Q: The target is a bacterial DUF177 domain-containing protein, or possibly one domain of it: MKIDLTNIPSGSKEISFSLKPDWWKTDFNEDRIVGFESPLSTWFKIYPAGEKIVVDGFLSVRLFLRCDRCLETYTQDLSADFRIYLSMFPFKGEADVELLEDDLSLDFIDGNFLDSDQIIKEQLILNLPMKTLCTKECKGLCPICGCNLNTAMCSCQSRYETFGNVH

The starting binder is a nanobody: QWQLVESGGGLVQAGGSLRLSCTASGFTISTRLSAWYRQTAGNEREWVAFIAPNGDTLYAKSVKGRFTISRDNAKNTVYLQMNSLKPEDTAVYYCATRDESPGGPGYKHWGQGTPVTVSS

Computed backbone of the complex, before any changes:
Amino acid sequence: MKIDLTNIPSGSKEISFSLKPDWWKTDFNEDRIVGFESPLSTWFKIYPAGEKIVVDGFLSVRLFLRCDRCLETYTQDLSADFRIYLSMFPFKGEADVELLEDDLSLDFIDGNFLDSDQIIKEQLILNLPMKTLCTKECKGLCPICGCNLNTAMCSCQSRYETFGNVH
Amino acid sequence: QWQLVESGGGLVQAGGSLRLSCTASGFTISTRLSAWYRQTAGNEREWVAFIAPNGDTLYAKSVKGRFTISRDNAKNTVYLQMNSLKPEDTAVYYCATRDESPGGPGYKHWGQGTPVTVSS
């Protein structure tokens, strides 16, 4: 959603909405999120603080995730609360000065509009666990035949002895 | 001087109801995001519900349709009405609010927690 910031210097905005499951598109940089099992519910409050715009936010969704070990899809609830500080005034100065890397406003601002879609995407990725596991005890796949060791027993395991090979 | 006190927890049969209260002192709760969290032994706190300053509400999928968050500004109190309780709702329930200082660190204030046990 594009949120109009035109009146933020003199006031605040507070908005809540839901994103339907088909809102999520596969991202080249994040394949662990297969999709949404539920709508994503979100809330934003946007207000001025000195030379900054503050974005307070919350989101909640049930995700379809891909297990890092066995590659099966499973569901997990994810919620996050966050605060983002944005520059109220885009870079002003000489026309040939390059943008600084630490100006986060450029990632979420398009003209006078805040891109809530970009914020939500980044917050989803930031709040994933380091490893996505369907269960803490996931045994994963057999390195030889690729069978799911949580649900099957293959003859490949009976051949792993102490010969320097690792499962 | 800032304080949140949860109350209303206890033992209840599955299918029953409880109403949790979170009373603030030292600050005004209606100008802040307020939320309920819950925690079972050995796990991190899980978000349950929130109420925004404008009165908008959001719920975790596991409780939507069964739980209702509300606020009484005159009593400086946030409530969680829990209906159709299930054994998996057994947890310690915490109230939380966010620091309203826009230039300061994002600091949450937590209550002490109120235990809820749902027997089968």

Where is the site?

A: It lies mostly on the target's strands, where aromatic W43, F58 and Y85 mix with serines and charged residues such as E14, D81 and R83. All structures and outcomes here are predictions, with no measurements behind them. Numbering runs sequentially along each chain, without an antibody scheme.

Q: Each variant builds on the best design so far, the incumbent. How would binding shift if the binder took on A52L, in CDR2?

A: It is predicted to weaken. Neither the start nor this variant can be placed reliably on the target, so contacts cannot explain the loss. A52 stays.

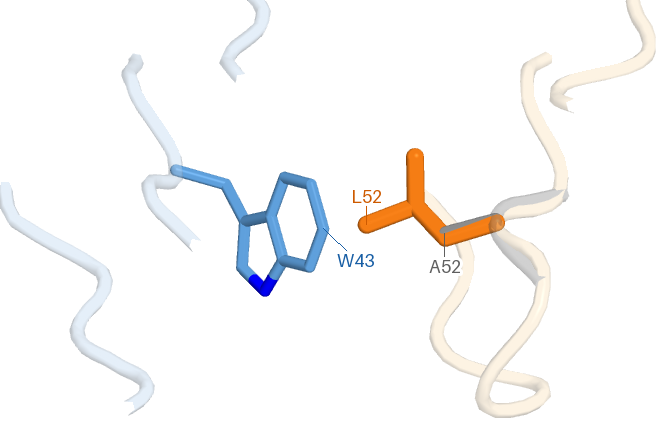
A52L near target W43, with the old binder overlaid on the new pose, the old side chain in gray, the new one in orange and the target in blue. The close-ups each come from a single predicted structure, whose polar contacts are dashed; the text goes by what most predictions agree on, which may be fewer bonds.

Q: If the incumbent acquires L58Y, also in CDR2, which way does binding move?

A: Downward, the prediction says. Tyrosine is larger and more polar than leucine, but with no dependable pose for either design, the cause remains open. L58 is kept.

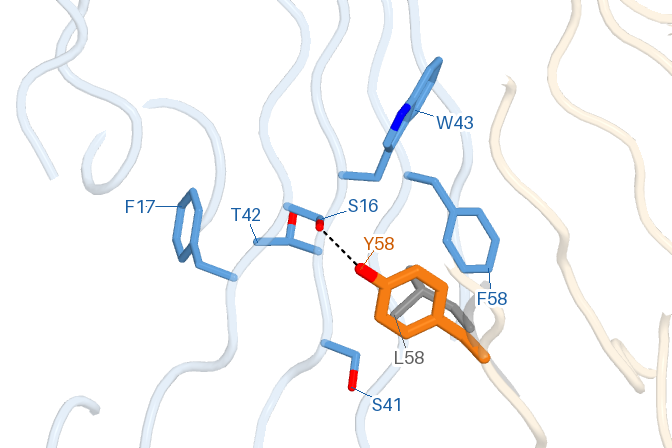
L58Y among target residues including S41, W43 and F58.

Q: Does L33N, in CDR1, cost us anything in binding?

A: No, it gains predicted binding and becomes the incumbent. The binder now settles into a credible pose, with N33 against target W43. The shorter, polar side chain may fit beside that ring more easily than leucine, though there are no reliable earlier contacts to compare.

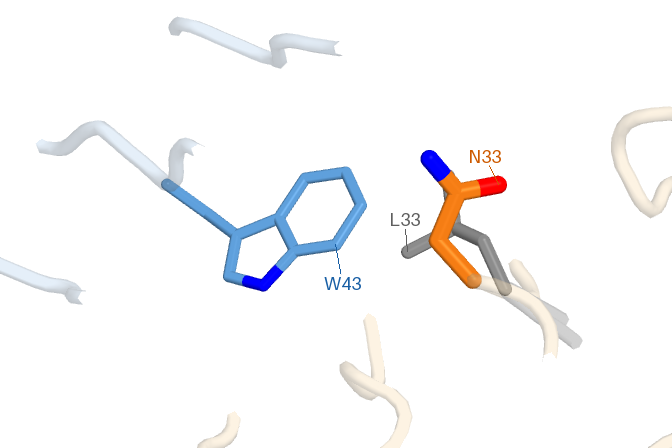
L33N beside target W43.

Q: How would you describe the impact of P105L, in CDR3?

A: Negative, as computed. Binder P105 only grazes target R83 and Y85, yet with leucine the pose becomes uncertain. Such light contact hardly explains the loss. Proline restricts the backbone, so it may matter mainly for the shape of the loop.

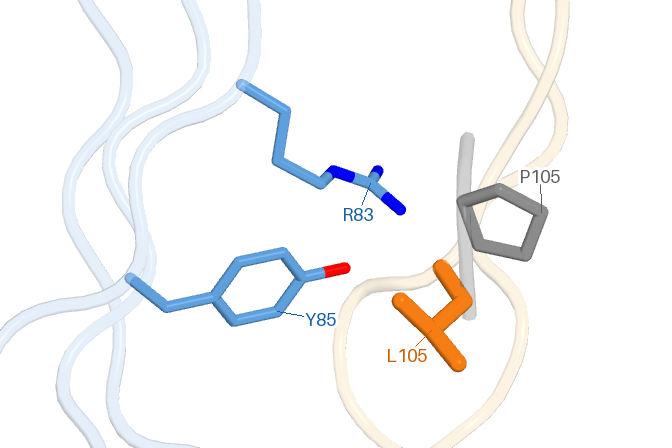
P105L overlaid on the earlier pose, near target R83 and Y85.

Q: With D56I, in CDR2, is binding tightened or loosened?

A: Loosened, in the model. Binder D56 hydrogen-bonds to target S16, whereas isoleucine simply rests against that serine. The new packing apparently does not repay the lost bond, and the incumbent stands.

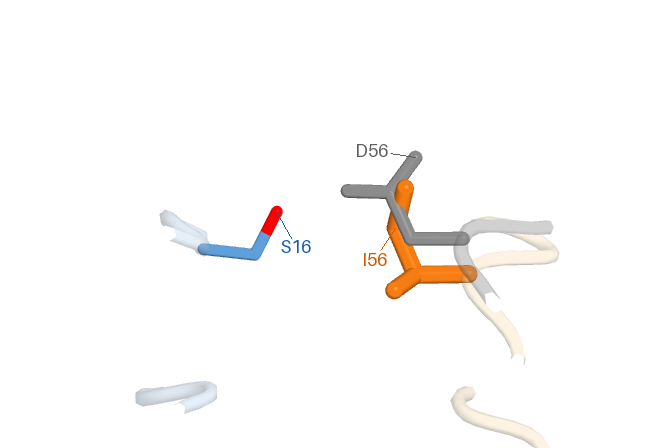
D56I next to target S16.

Q: How would binding shift with K108H, in CDR3?

A: It is expected to weaken sharply. Binder K108 lies against target D81 and forms a salt bridge with it, while the variant has no trustworthy placement. Histidine is shorter and mostly uncharged at neutral pH, so it probably cannot maintain that pairing.

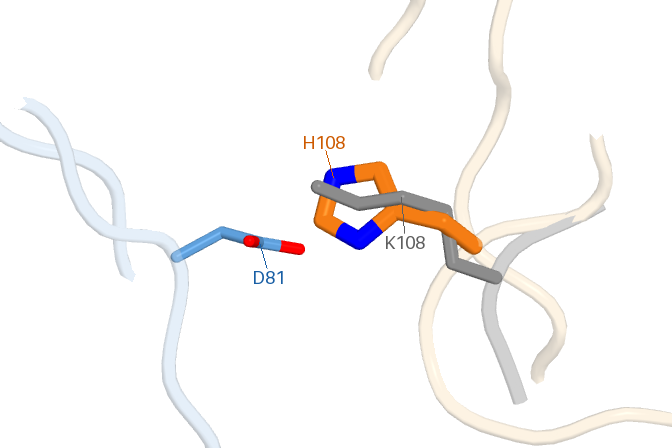
K108H overlaid on the earlier pose, beside target D81.

Q: Suppose the incumbent acquires K108Y instead. Where does binding go?

A: Far downward, by prediction, and again the pose is unresolved. Tyrosine offers length and packing surface, but no positive charge for target D81. Taken together, the histidine and tyrosine variants suggest that this position depends on the charge, and K108 remains.

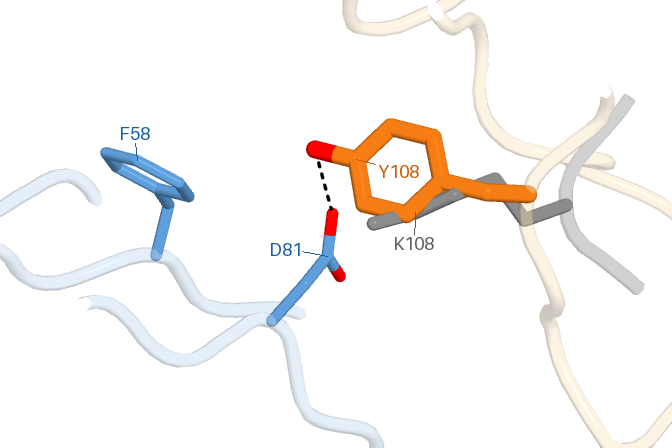
K108Y with target F58 and D81.

Q: Does G104Y, in CDR3, cost any binding?

A: Yes, some predicted binding is lost. Binder G104 makes a backbone hydrogen bond to target Y85, and the variant finds no convincing pose. Glycine permits tight turns and close approaches, either of which a bulky ring could obstruct.

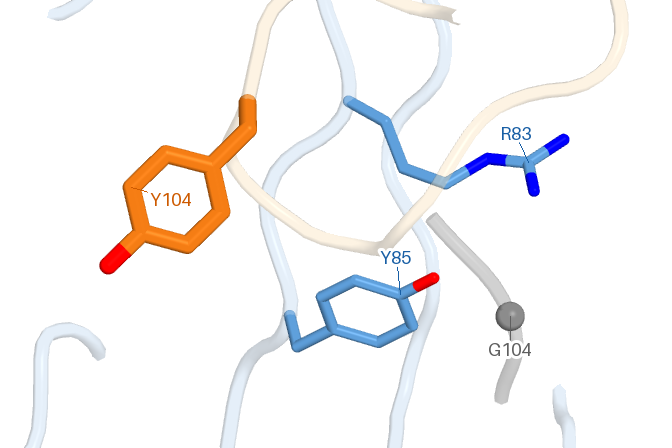
G104Y overlaid on the earlier pose, near target R83 and Y85.

Q: Back in CDR2, what is the impact of A52W?

A: Strongly negative, as modelled. The methyl group of binder A52 sits against target W43, and with tryptophan there the binder cannot be positioned with confidence. Leucine also fares worse here, which suggests room for only a small side chain.

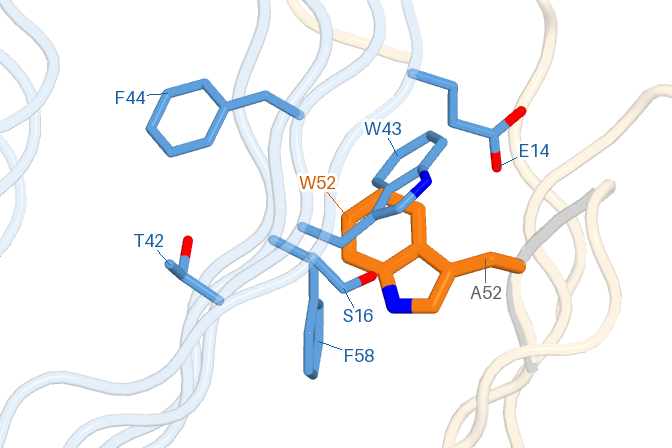
A52W overlaid on the earlier pose, among target residues including E14, W43 and F58.

Q: Does D56L tighten binding or loosen it?

A: It tightens predicted binding, and joins N33 in the incumbent. Binder position 56 trades its hydrogen bond to target S16 for packing against W43. Isoleucine is similarly hydrophobic but meets only S16, so a shape that reaches the tryptophan may be what counts.

Other contacts move too. Binder T31 gains a backbone hydrogen bond to target K45, binder E46 is no longer near the like charge of target D77, and binder K61 loses its salt bridge to target E37. The gain therefore need not be wholly local.

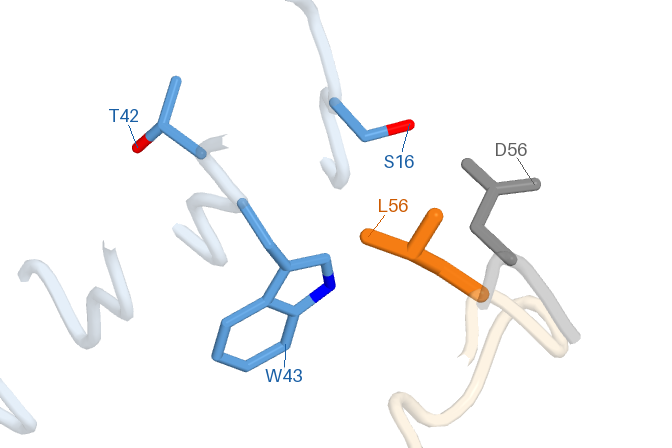
D56L with target S16, T42 and W43.

Q: How would binding respond if the binder took on F50L, in CDR2?

A: It is predicted to weaken greatly. Binder F50 lies against both W43 and F58 of the target, and the leucine variant lacks a reliable pose. Leucine keeps the hydrophobic character, but probably cannot span those aromatic residues as a broad, flat ring does.

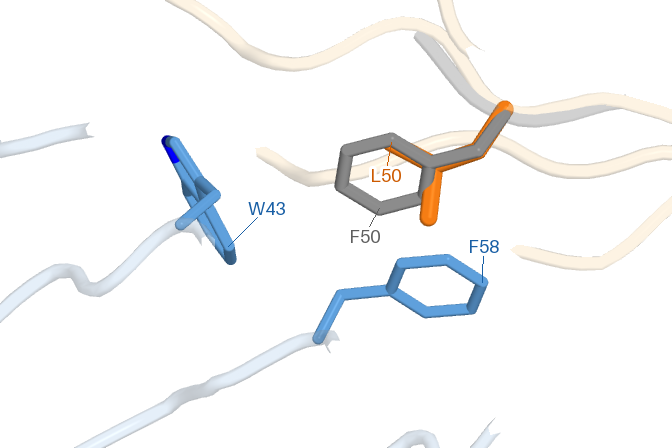
F50L overlaid on the earlier pose, with target W43 and F58.

Q: If the incumbent picks up L58T, which direction does binding take?

A: Downward, in the prediction. Binder L58 nestles against target S41 and F58, while threonine instead hydrogen-bonds to target S60. Elsewhere, binder G42 and N54 gain hydrogen bonds to target K136 and S16 respectively, and binder K61 regains its salt bridge to target E37. However, binder T31 loses its bond to target K45, and binder P53 comes away from target E14.

The added polar contacts seem not to make up for what is lost. Since tyrosine also does worse in the starting design, a medium-sized hydrophobic residue may suit this spot.

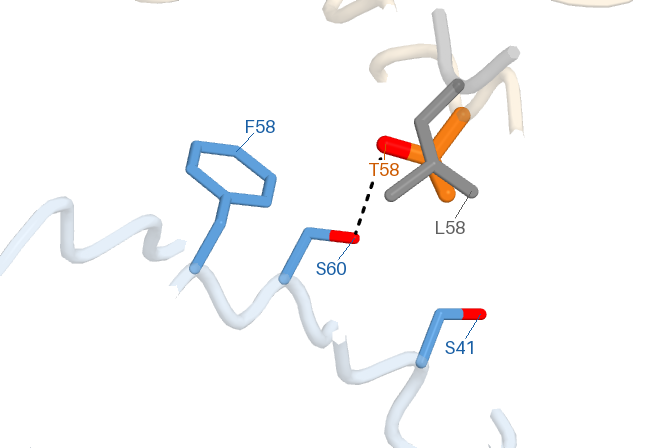
L58T with target S41, F58 and S60.

Q: Is there a binding cost to N54V, in CDR2?

A: Yes, a large one is predicted. Binder N54 touches target E14 and makes a backbone hydrogen bond to it, while the variant's placement is uncertain. Asparagine readily adopts turn conformations that branched valine resists, so the change may distort the backbone that makes this bond.

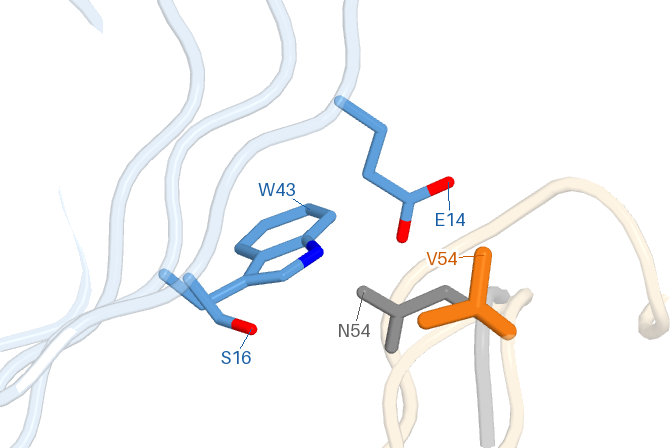
N54V overlaid on the earlier pose, near target E14, S16 and W43.

Q: How would you describe the effect of P53E, next door?

A: Heavily negative, as computed. Binder P53 fits against target E14 and W43, and no clear pose emerges with glutamate. The change plausibly puts a negative charge beside that of E14, while also removing a rigid ring that shapes the loop.

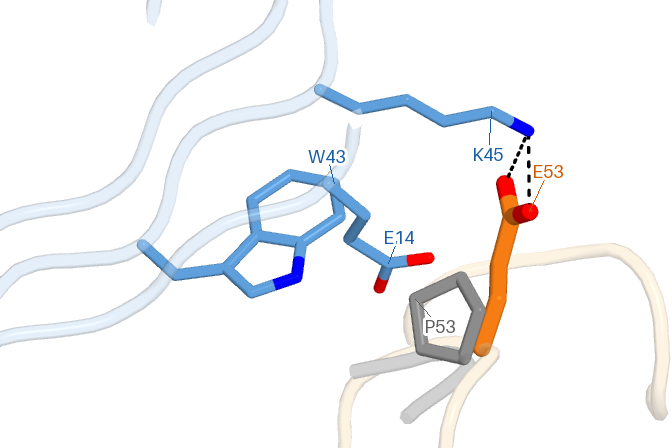
P53E overlaid on the earlier complex's site, with target E14, W43 and K45.

Q: With L56F, is binding tighter or looser?

A: Tighter, by prediction, and this variant becomes the incumbent. Binder L56 contacts target W43, and phenylalanine keeps that contact while also reaching target S16. Its larger ring appears to cover the surfaces that leucine and isoleucine each reach separately.

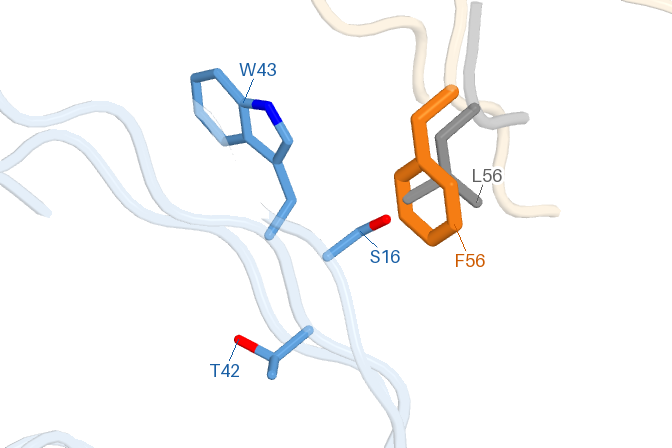
L56F with target S16, T42 and W43.

Q: How would binding shift if the binder took on A52Y?

A: It is expected to weaken severely. The close fit of binder A52 against target W43 gives way to an unreliable pose. Tyrosine, like leucine and tryptophan, is probably too large for the space, so alanine stays.

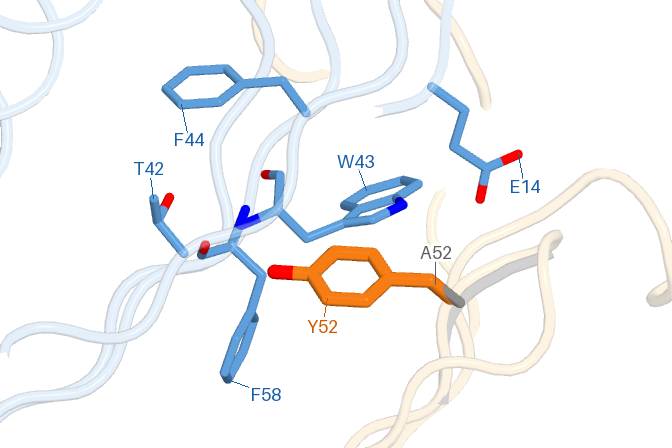
A52Y overlaid on the earlier pose, among target residues including E14, W43 and F58.

Q: Which design comes out best overall?

A: The one carrying L33N and D56F, the latter by way of leucine. It is predicted to bind far better than the start, with moderate confidence in the modelled interface. Its sequence is: QWQLVESGGGLVQAGGSLRLSCTASGFTISTRNSAWYRQTAGNEREWVAFIAPNGFTLYAKSVKGRFTISRDNAKNTVYLQMNSLKPEDTAVYYCATRDESPGGPGYKHWGQGTPVTVSS

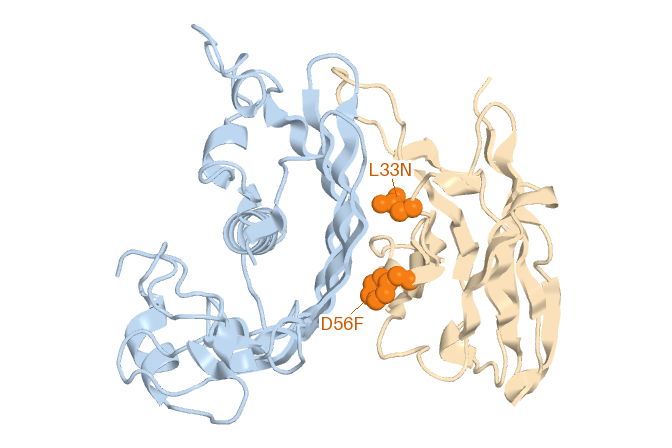
The whole final complex, with the target in pale blue, the binder in pale orange and the changed side chains, N33 and F56, as orange spheres.

Q: What does this target want from a binder?

A: The predictions favor close packing around target W43 and F58. Binder N33, F50, A52, P53 and F56 gather around W43, while binder F50, L58 and framework W47 cover F58. Of the side chains compared, the preferences are asparagine at 33, phenylalanine at 50 and 56, a small alanine at 52 and leucine at 58. Binder P53 and N54 meet target E14 and probably set the turn of CDR2.

In CDR3, the predictions favor positive charge facing target D81. Binder K108 and R98 both form salt bridges there, though no variant tests R98. Backbone hydrogen bonds join binder D99 to target R83, and binder S101 and G104 to target Y85, in a loop that seems to rely on its glycine at 104 and proline at 105.

On the binder, the predictions argue against bulk at 52 or 104, an acid at 53, valine at 54, and losing the ring at 50 or the charge at 108. They also disfavor tyrosine or threonine at 58, and a hydrophobic residue at 56 that gives up the hydrogen bond to target S16 without reaching target W43.